# Fitting a helical minibinder to a rosid bromodomain protein

The chemical problem at this site was how to cover exposed aliphatic and aromatic side chains while accommodating the acidic groups and loop backbone among them. Burying nonpolar surface is generally favorable, but burying a polar group without a partner carries a cost.

The target was a bromodomain-containing protein from rosids, possibly one domain of the full protein: MAEGCQKEIGEKRRPVVDVGTYGAEYTPATKRRRVGEVGLANILEGIVDALKDRVEVSYLFMKPVPKKEAPDYLDIIKRPMDLSTIRDKVRKMEYKDRNEFRHDMWQIAYNAHVYNDRRNPGIPPLADQLLELCDYLLMEKQESLSEAEAGI

The starting binder was a 63-residue miniprotein: SRELERLLRKVFKGNRAHIETAKRLAQAGDAEGLVRHLMKHAPEITRGDGARVIMFFKQIQAQ

Backbone model:
Amino acid sequence: MAEGCQKEIGEKRRPVVDVGTYGAEYTPATKRRRVGEVGLANILEGIVDALKDRVEVSYLFMKPVPKKEAPDYLDIIKRPMDLSTIRDKVRKMEYKDRNEFRHDMWQIAYNAHVYNDRRNPGIPPLADQLLELCDYLLMEKQESLSEAEAGI
Amino acid sequence: SRELERLLRKVFKGNRAHIETAKRLAQAGDAEGLVRHLMKHAPEITRGDGARVIMFFKQIQAQ
Repeated sequence: MAEGCQKEIGEKRRPVVDVGTYGAEYTPATKRRRVGEVGLANILEGIVDALKDRVEVSYLFMKPVPKKEAPDYLDIIKRPMDLSTIRDKVRKMEYKDRNEFRHDMWQIAYNAHVYNDRRNPGIPPLADQLLELCDYLLMEKQESLSEAEAGI
Repeated sequence: SRELERLLRKVFKGNRAHIETAKRLAQAGDAEGLVRHLMKHAPEITRGDGARVIMFFKQIQAQ
């Protein structure tokens, strides 16, 4: 969102007294929240990039399942999820904390098990390994994640 | 194995150089290299066939 919708969250009309000049040390709550949100997004994007680099476990989960490949996929899978969608959500700062991010990562594994139970027995174990790697990376970054999340 | 050979022929549409490269990567235990080779030369591979290639690779490594 390079422009326009740089929304003024909260947008209050000013009081008669201008207090903004005295707040050199006071950052508006909206600005502090945005710094925390950018920090969280940067950490999560690094995790997604690391997951994508481990192609032997992430390869099949990088993009949405195409309808041509699996015409009945959306009849069975009610909430599709993949690494490209997660990356887009990270870039849009849609995650409030690591748990919301982890939930979407878990959704990849859940969908893989539901759809492929009898179709492609090699896929669910790879999705489990992707989630395990994600959990390892989240633990590795737990201090920086906690710091960023505290600023939100 | 004959199933792996048939799968690689399907995946690489009979391209012998790509098939031989995939076999060499699998025999060398290079899982990352094999997957990157698939991504580059078989971009239209189904997830089912991709998973089957990875499964055969793991069987080779497990001996």

All structures were computed, and each change was judged by a model's assessment of the interface, with nothing measured. Each variant was built on the reference, meaning the best design up to that point, and compared with it.

## Helix 3 and the target's V55–Y59 patch

The first change, M39R, replaced a binder methionine that lay against target V55, Y59 and M62. It gave a predicted loss. The arginine only grazed Y59 and M62, and binder R36 lost its hydrogen bond to the target's D53 backbone. A charged group was probably a poor substitute on this nonpolar patch.

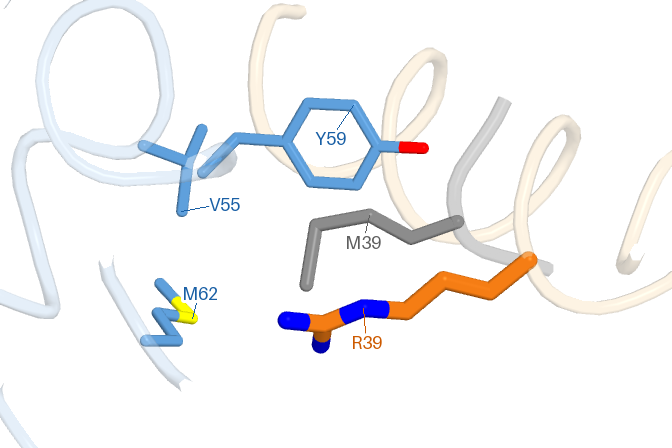
M39R beside target V55, Y59 and M62, with the old side chain gray, the new one orange and target residues blue. These views use one predicted model apiece and draw its polar contacts as dashes; the text goes by what most predictions agree on, which may be fewer bonds.

V35A shortened a binder side chain that touched target V55, E56 and Y59. The predicted loss was large. Alanine kept the same neighbors, but likely filled the space between them less completely than branched valine.

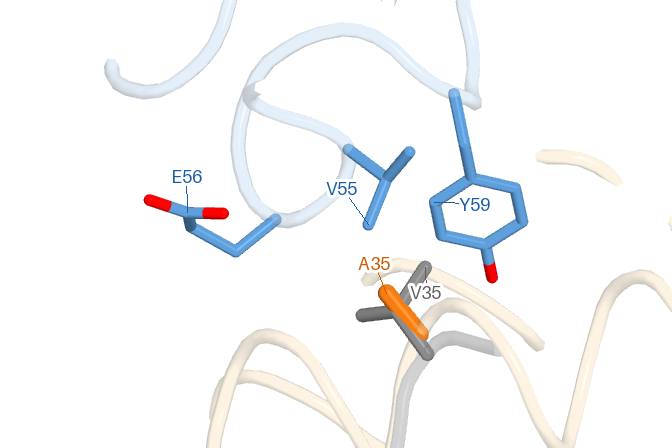
V35A with target V55, E56 and Y59.

Binder E32 rested on target V55, close to the like charge of E56, and E32I removed that acid. Predicted affinity was essentially unchanged, so the glutamate stayed. Isoleucine contacted both target residues, but binder R36 lost its bond to D53, perhaps offsetting any relief from repulsion.

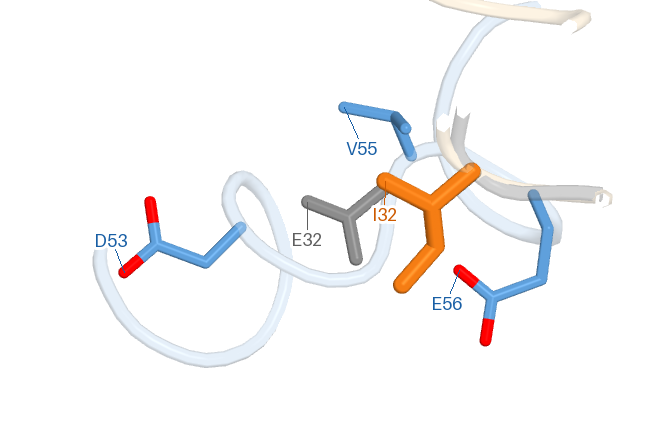
E32I with target D53, V55 and E56.

## The connecting loop and helix 4

The next variant combined L38F, I45V and G48R. Binder L38 sat against target Y59, I45 brushed Y59 and E69, and G48 lay at the fringe of E69, N120 and I123. Together they were expected to reduce affinity sharply. F38 still met Y59, V45 made no consistent contact, and R48 only skimmed E69 and N120. Binder R47 also lost its salt bridge to target E69, though no single change could be blamed.

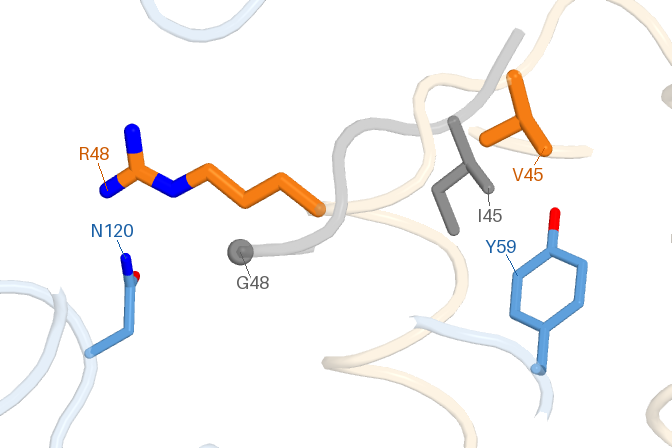
G48R and I45V with target Y59 and N120.

M55Q exchanged a helix 4 methionine, which leaned on target G122, for a polar residue of similar length. This brought a predicted gain and became the reference. The glutamine had no stable target contact, so the contacts did not explain the gain. An amide may simply have suited this exposed edge better.

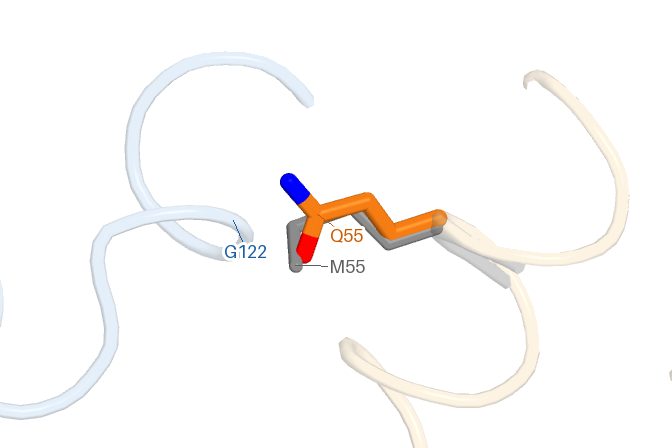
M55Q near target G122.

I45P put proline in the binder's loop, where isoleucine had lightly touched target Y59. A large predicted loss followed, and the model could not place the binder reliably. Proline restricts the backbone and lacks an amide hydrogen, so it may have distorted the approach to helix 4.

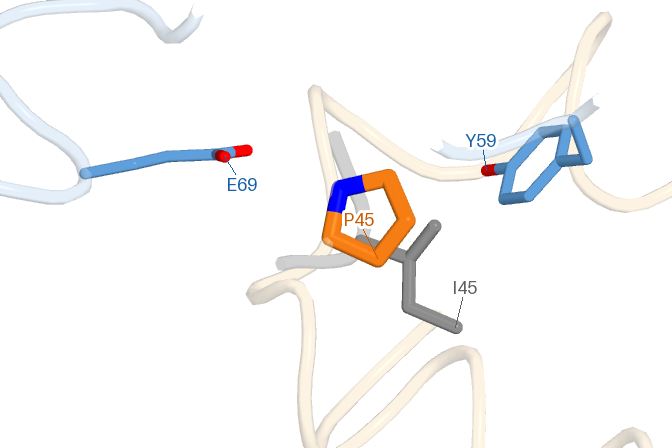
I45P with target Y59 and E69.

K13R, H18Q and K58Y came together. Binder K13 and H18 had no regular target partners, while K58 just reached target L126 and Q129. The set was expected to reduce affinity. R13 and Q18 remained off the interface, and Y58 glanced off target E56 and L126. Binder A31 and R47 picked up contacts with target E56 and P66, respectively, leaving no evident cause for the loss.

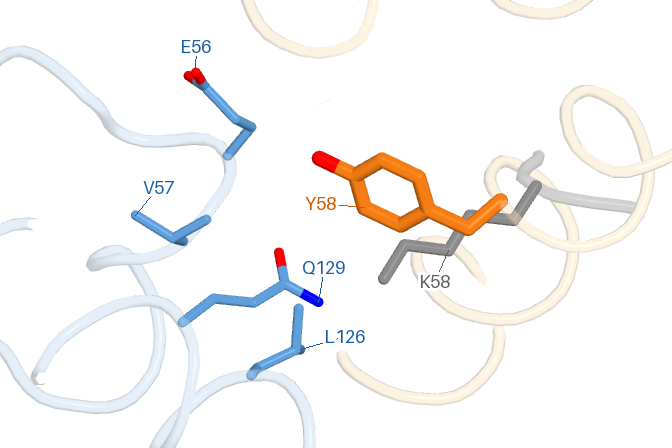
K58Y with target E56, V57, L126 and Q129.

## Around the target's Y59 and L126

G50A added a methyl group where the binder's glycine made slight contact with target Y59. The result was a predicted loss. Alanine brushed Y59 and L60, and binder I45 moved against Y59. Alanine usually stabilizes a helix relative to glycine, and these contacts did not account for the outcome in this background.

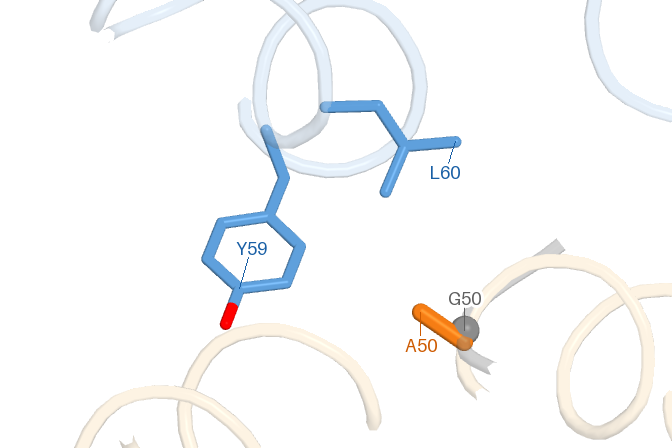
G50A beside target Y59 and L60.

V35W returned to the binder valine among target V55, E56 and Y59. Tryptophan was expected to reduce affinity greatly, and no dependable binding arrangement emerged. Taken with V35A, this suggested a snug space that alanine underfilled and tryptophan overfilled.

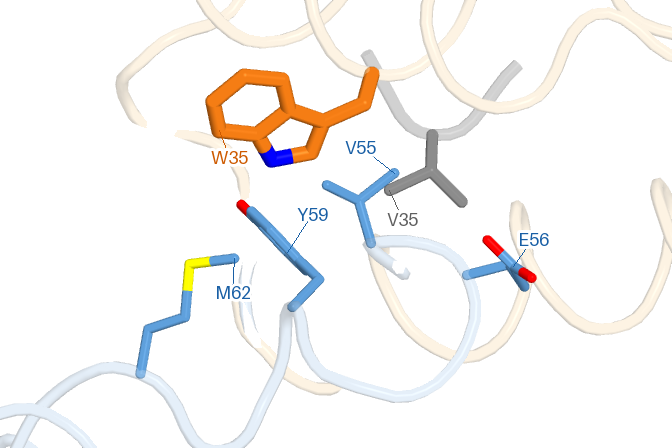
V35W with target V55, E56, Y59 and M62.

K58F, made alone, replaced the binder lysine at the margin of target L126 and Q129. It produced a large predicted loss. The ring made only marginal contact with the same residues. Meanwhile, binder M39 left target M62, and R47 lost hydrogen bonds to the target's K63 and P64 backbone. In this background, the ring apparently disturbed the fit without finding a seat of its own.

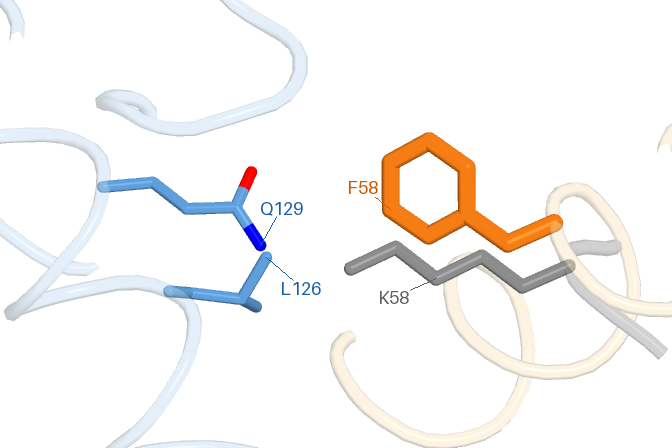
K58F with target L126 and Q129.

A31L enlarged a helix 3 residue that scarcely reached target E56. The change was expected to enhance affinity and joined M55Q in the reference. Leucine settled against E56, while binder V35 gave up that contact. The longer side chain plausibly covered the glutamate's methylene groups and extended the nonpolar face.

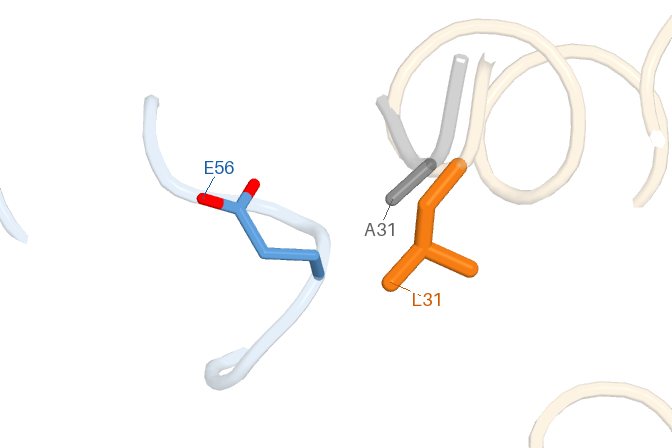
A31L beside target E56.

## The loop and its flanking helices

I45P was then made on the new reference, where binder I45 grazed target Y59 and E69. The predicted loss was again large, with the binder's position uncertain. Seeing this in both backgrounds supported the idea that proline did not suit the loop's shape.

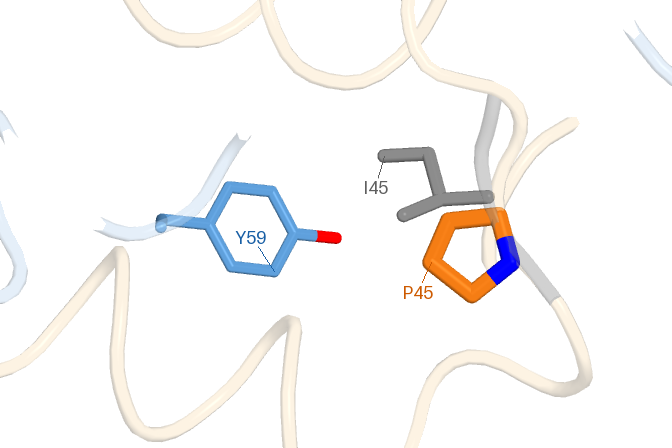
I45P near target Y59 in the L31 background.

Another variant carried L38M, F57H and K58F. Binder L38 contacted target Y59, F57 had no persistent partner, and K58 skimmed target L126 and Q129. The combination showed a predicted loss. M38 kept Y59, H57 stayed off the target, and F58 now lay against target G122 and L126. However, the binder again lost the M39 contact with M62 and the R47 bonds to K63 and P64, which may have outweighed the ring's new contacts.

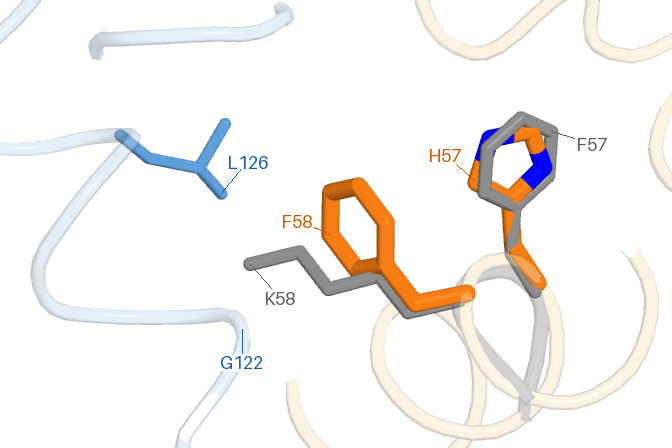
K58F and F57H with target G122 and L126, with the old binder superimposed on the new pose.

G48H introduced a ring where the binder's glycine lay loosely beside target E69, N120 and I123. Affinity was expected to fall steeply. Histidine nevertheless touched N120 and hydrogen-bonded to it, so the contacts gave no explanation. Since the G48R combination also fared poorly, this position may have needed glycine's small size or backbone freedom.

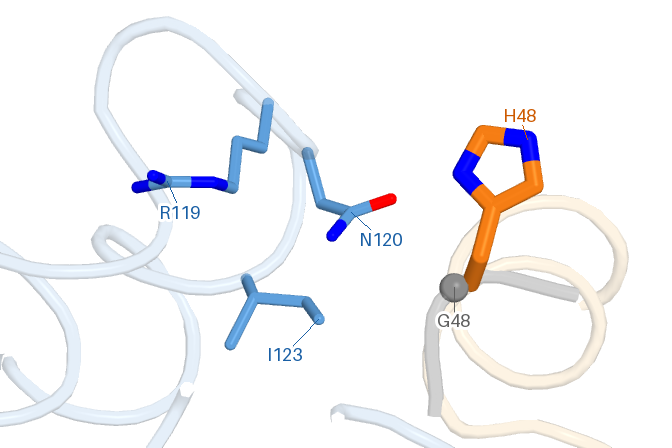
G48H with target R119, N120 and I123.

L38M was next made alone, at the binder leucine against target Y59. It had no appreciable predicted effect and was not kept. Methionine touched Y59 more lightly, suggesting some tolerance for a similarly sized nonpolar residue.

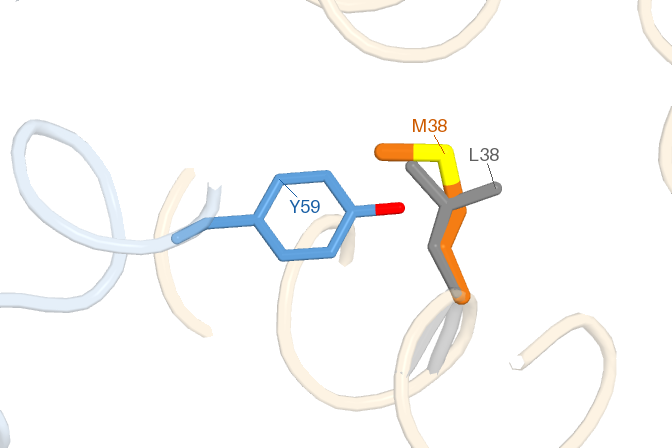
L38M beside target Y59.

## Helix 4 against the target's N120–L126 segment

H18A, G50A and K58F were combined. Binder H18 was away from the interface, G50 brushed target Y59 and L60, and K58 brushed L126 and Q129. This variant gave a predicted gain and became the reference. A18 remained off the target, A50 rested on Y59, and F58 covered G122 and L126. Binder L31 also reached L126, and I54 gained Y59 and L60. The binder lost the R36 bond to D53, the M39 contact with M62 and the R47 salt bridge to E69, but R47 kept its backbone bonds.

G50A and K58F had each brought a predicted loss alone, before L31 was present. The gain therefore belonged to the combination in this background, perhaps through a small shift that joined up the nonpolar contacts.

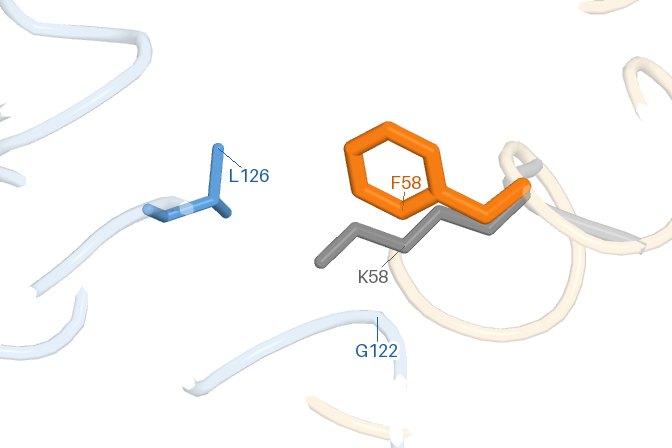
K58F with target G122 and L126, with the previous binder overlaid on the new pose.

L38G, A50I and A51F altered the binder's L38 and A50, both against target Y59, and A51, which lightly touched L60, N120 and I123. The predicted loss was large, and the model found no trustworthy placement. Removing leucine may have left a cavity while the bulkier residues crowded helix 4, but these effects could not be separated.

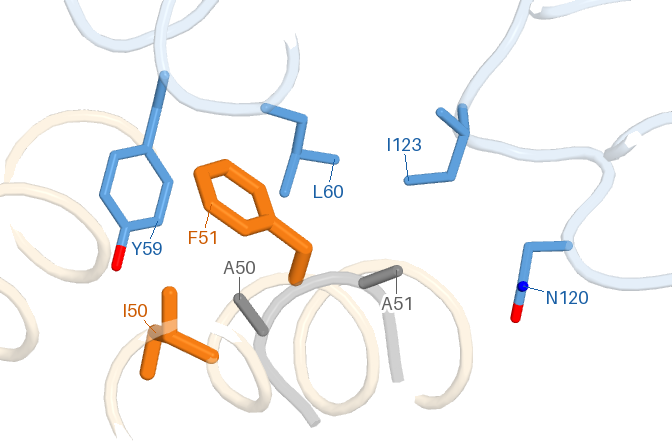
A51F and A50I with target Y59, L60, N120 and I123, with the variant overlaid on the earlier design's pose.

I54F, Q55N and F58Q reworked helix 4. Binder I54 contacted target Y59, L60 and I123, and F58 covered G122 and L126. Q55 by now lay against target N120 and P121 and hydrogen-bonded to the G122 backbone. The trio was expected to reduce affinity substantially. F54 traded I123 for L126, N55 made only light contacts, and Q58 bonded to G122 but left L126. Binder L31 lost L126, L38 lost Y59, and R47 lost its bond to K63. The new contacts apparently could not compensate for this wider disruption.

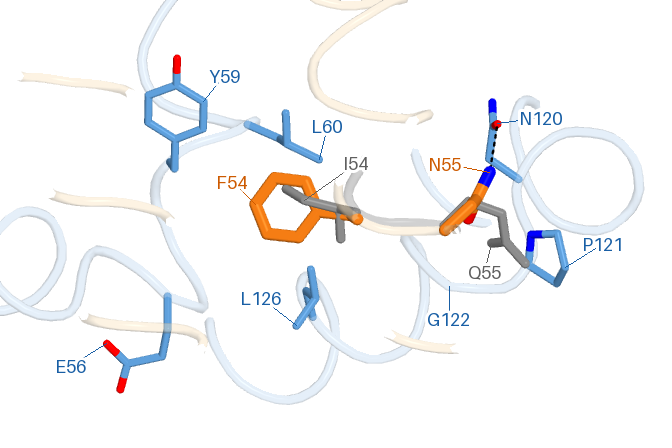
I54F and Q55N with target E56, Y59, L60, N120, P121, G122 and L126.

## What the target asked of a binder

The best design carried H18A, A31L, G50A, M55Q and K58F. It had a confidently modelled interface and a large predicted gain over the start.

Its sequence was: SRELERLLRKVFKGNRAAIETAKRLAQAGDLEGLVRHLMKHAPEITRGDAARVIQFFFQIQAQ

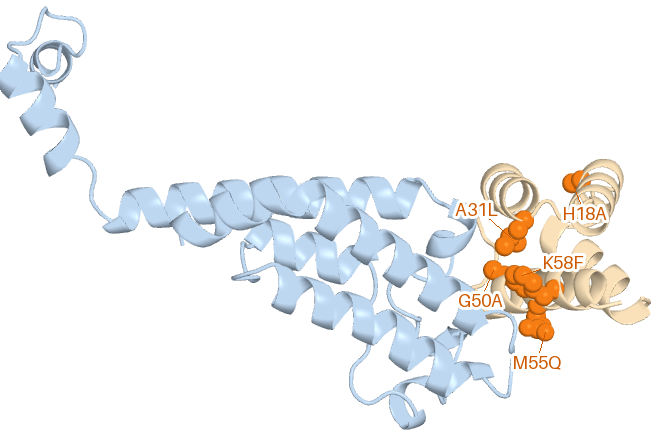
The final complex, with the target pale blue, the binder pale orange and side chains differing from the start shown as orange spheres.

The predictions favored a closely fitted nonpolar surface around target V55, Y59 and L60, supplied by binder V35, L38, M39, A50 and I54. Position 35 preferred valine's intermediate size, 39 preferred methionine to arginine, and 38 accepted leucine or methionine. Binder L31 extended this surface to target E56 and L126. F58 covered G122 and L126, although it and A50 were favored only together with A18 and L31.

The target's loops were met by polar side chains. Binder R47 hydrogen-bonded to the backbone of L60, K63 and P64, and Q55 to that of G122. R47 was never varied, so its importance was inferred from its contacts.

The predictions argued against proline at binder position 45, bulky residues at 48, and much smaller or larger residues at 35. They also cautioned against judging a change by a single new hydrogen bond, or assuming that it would behave alike in every background.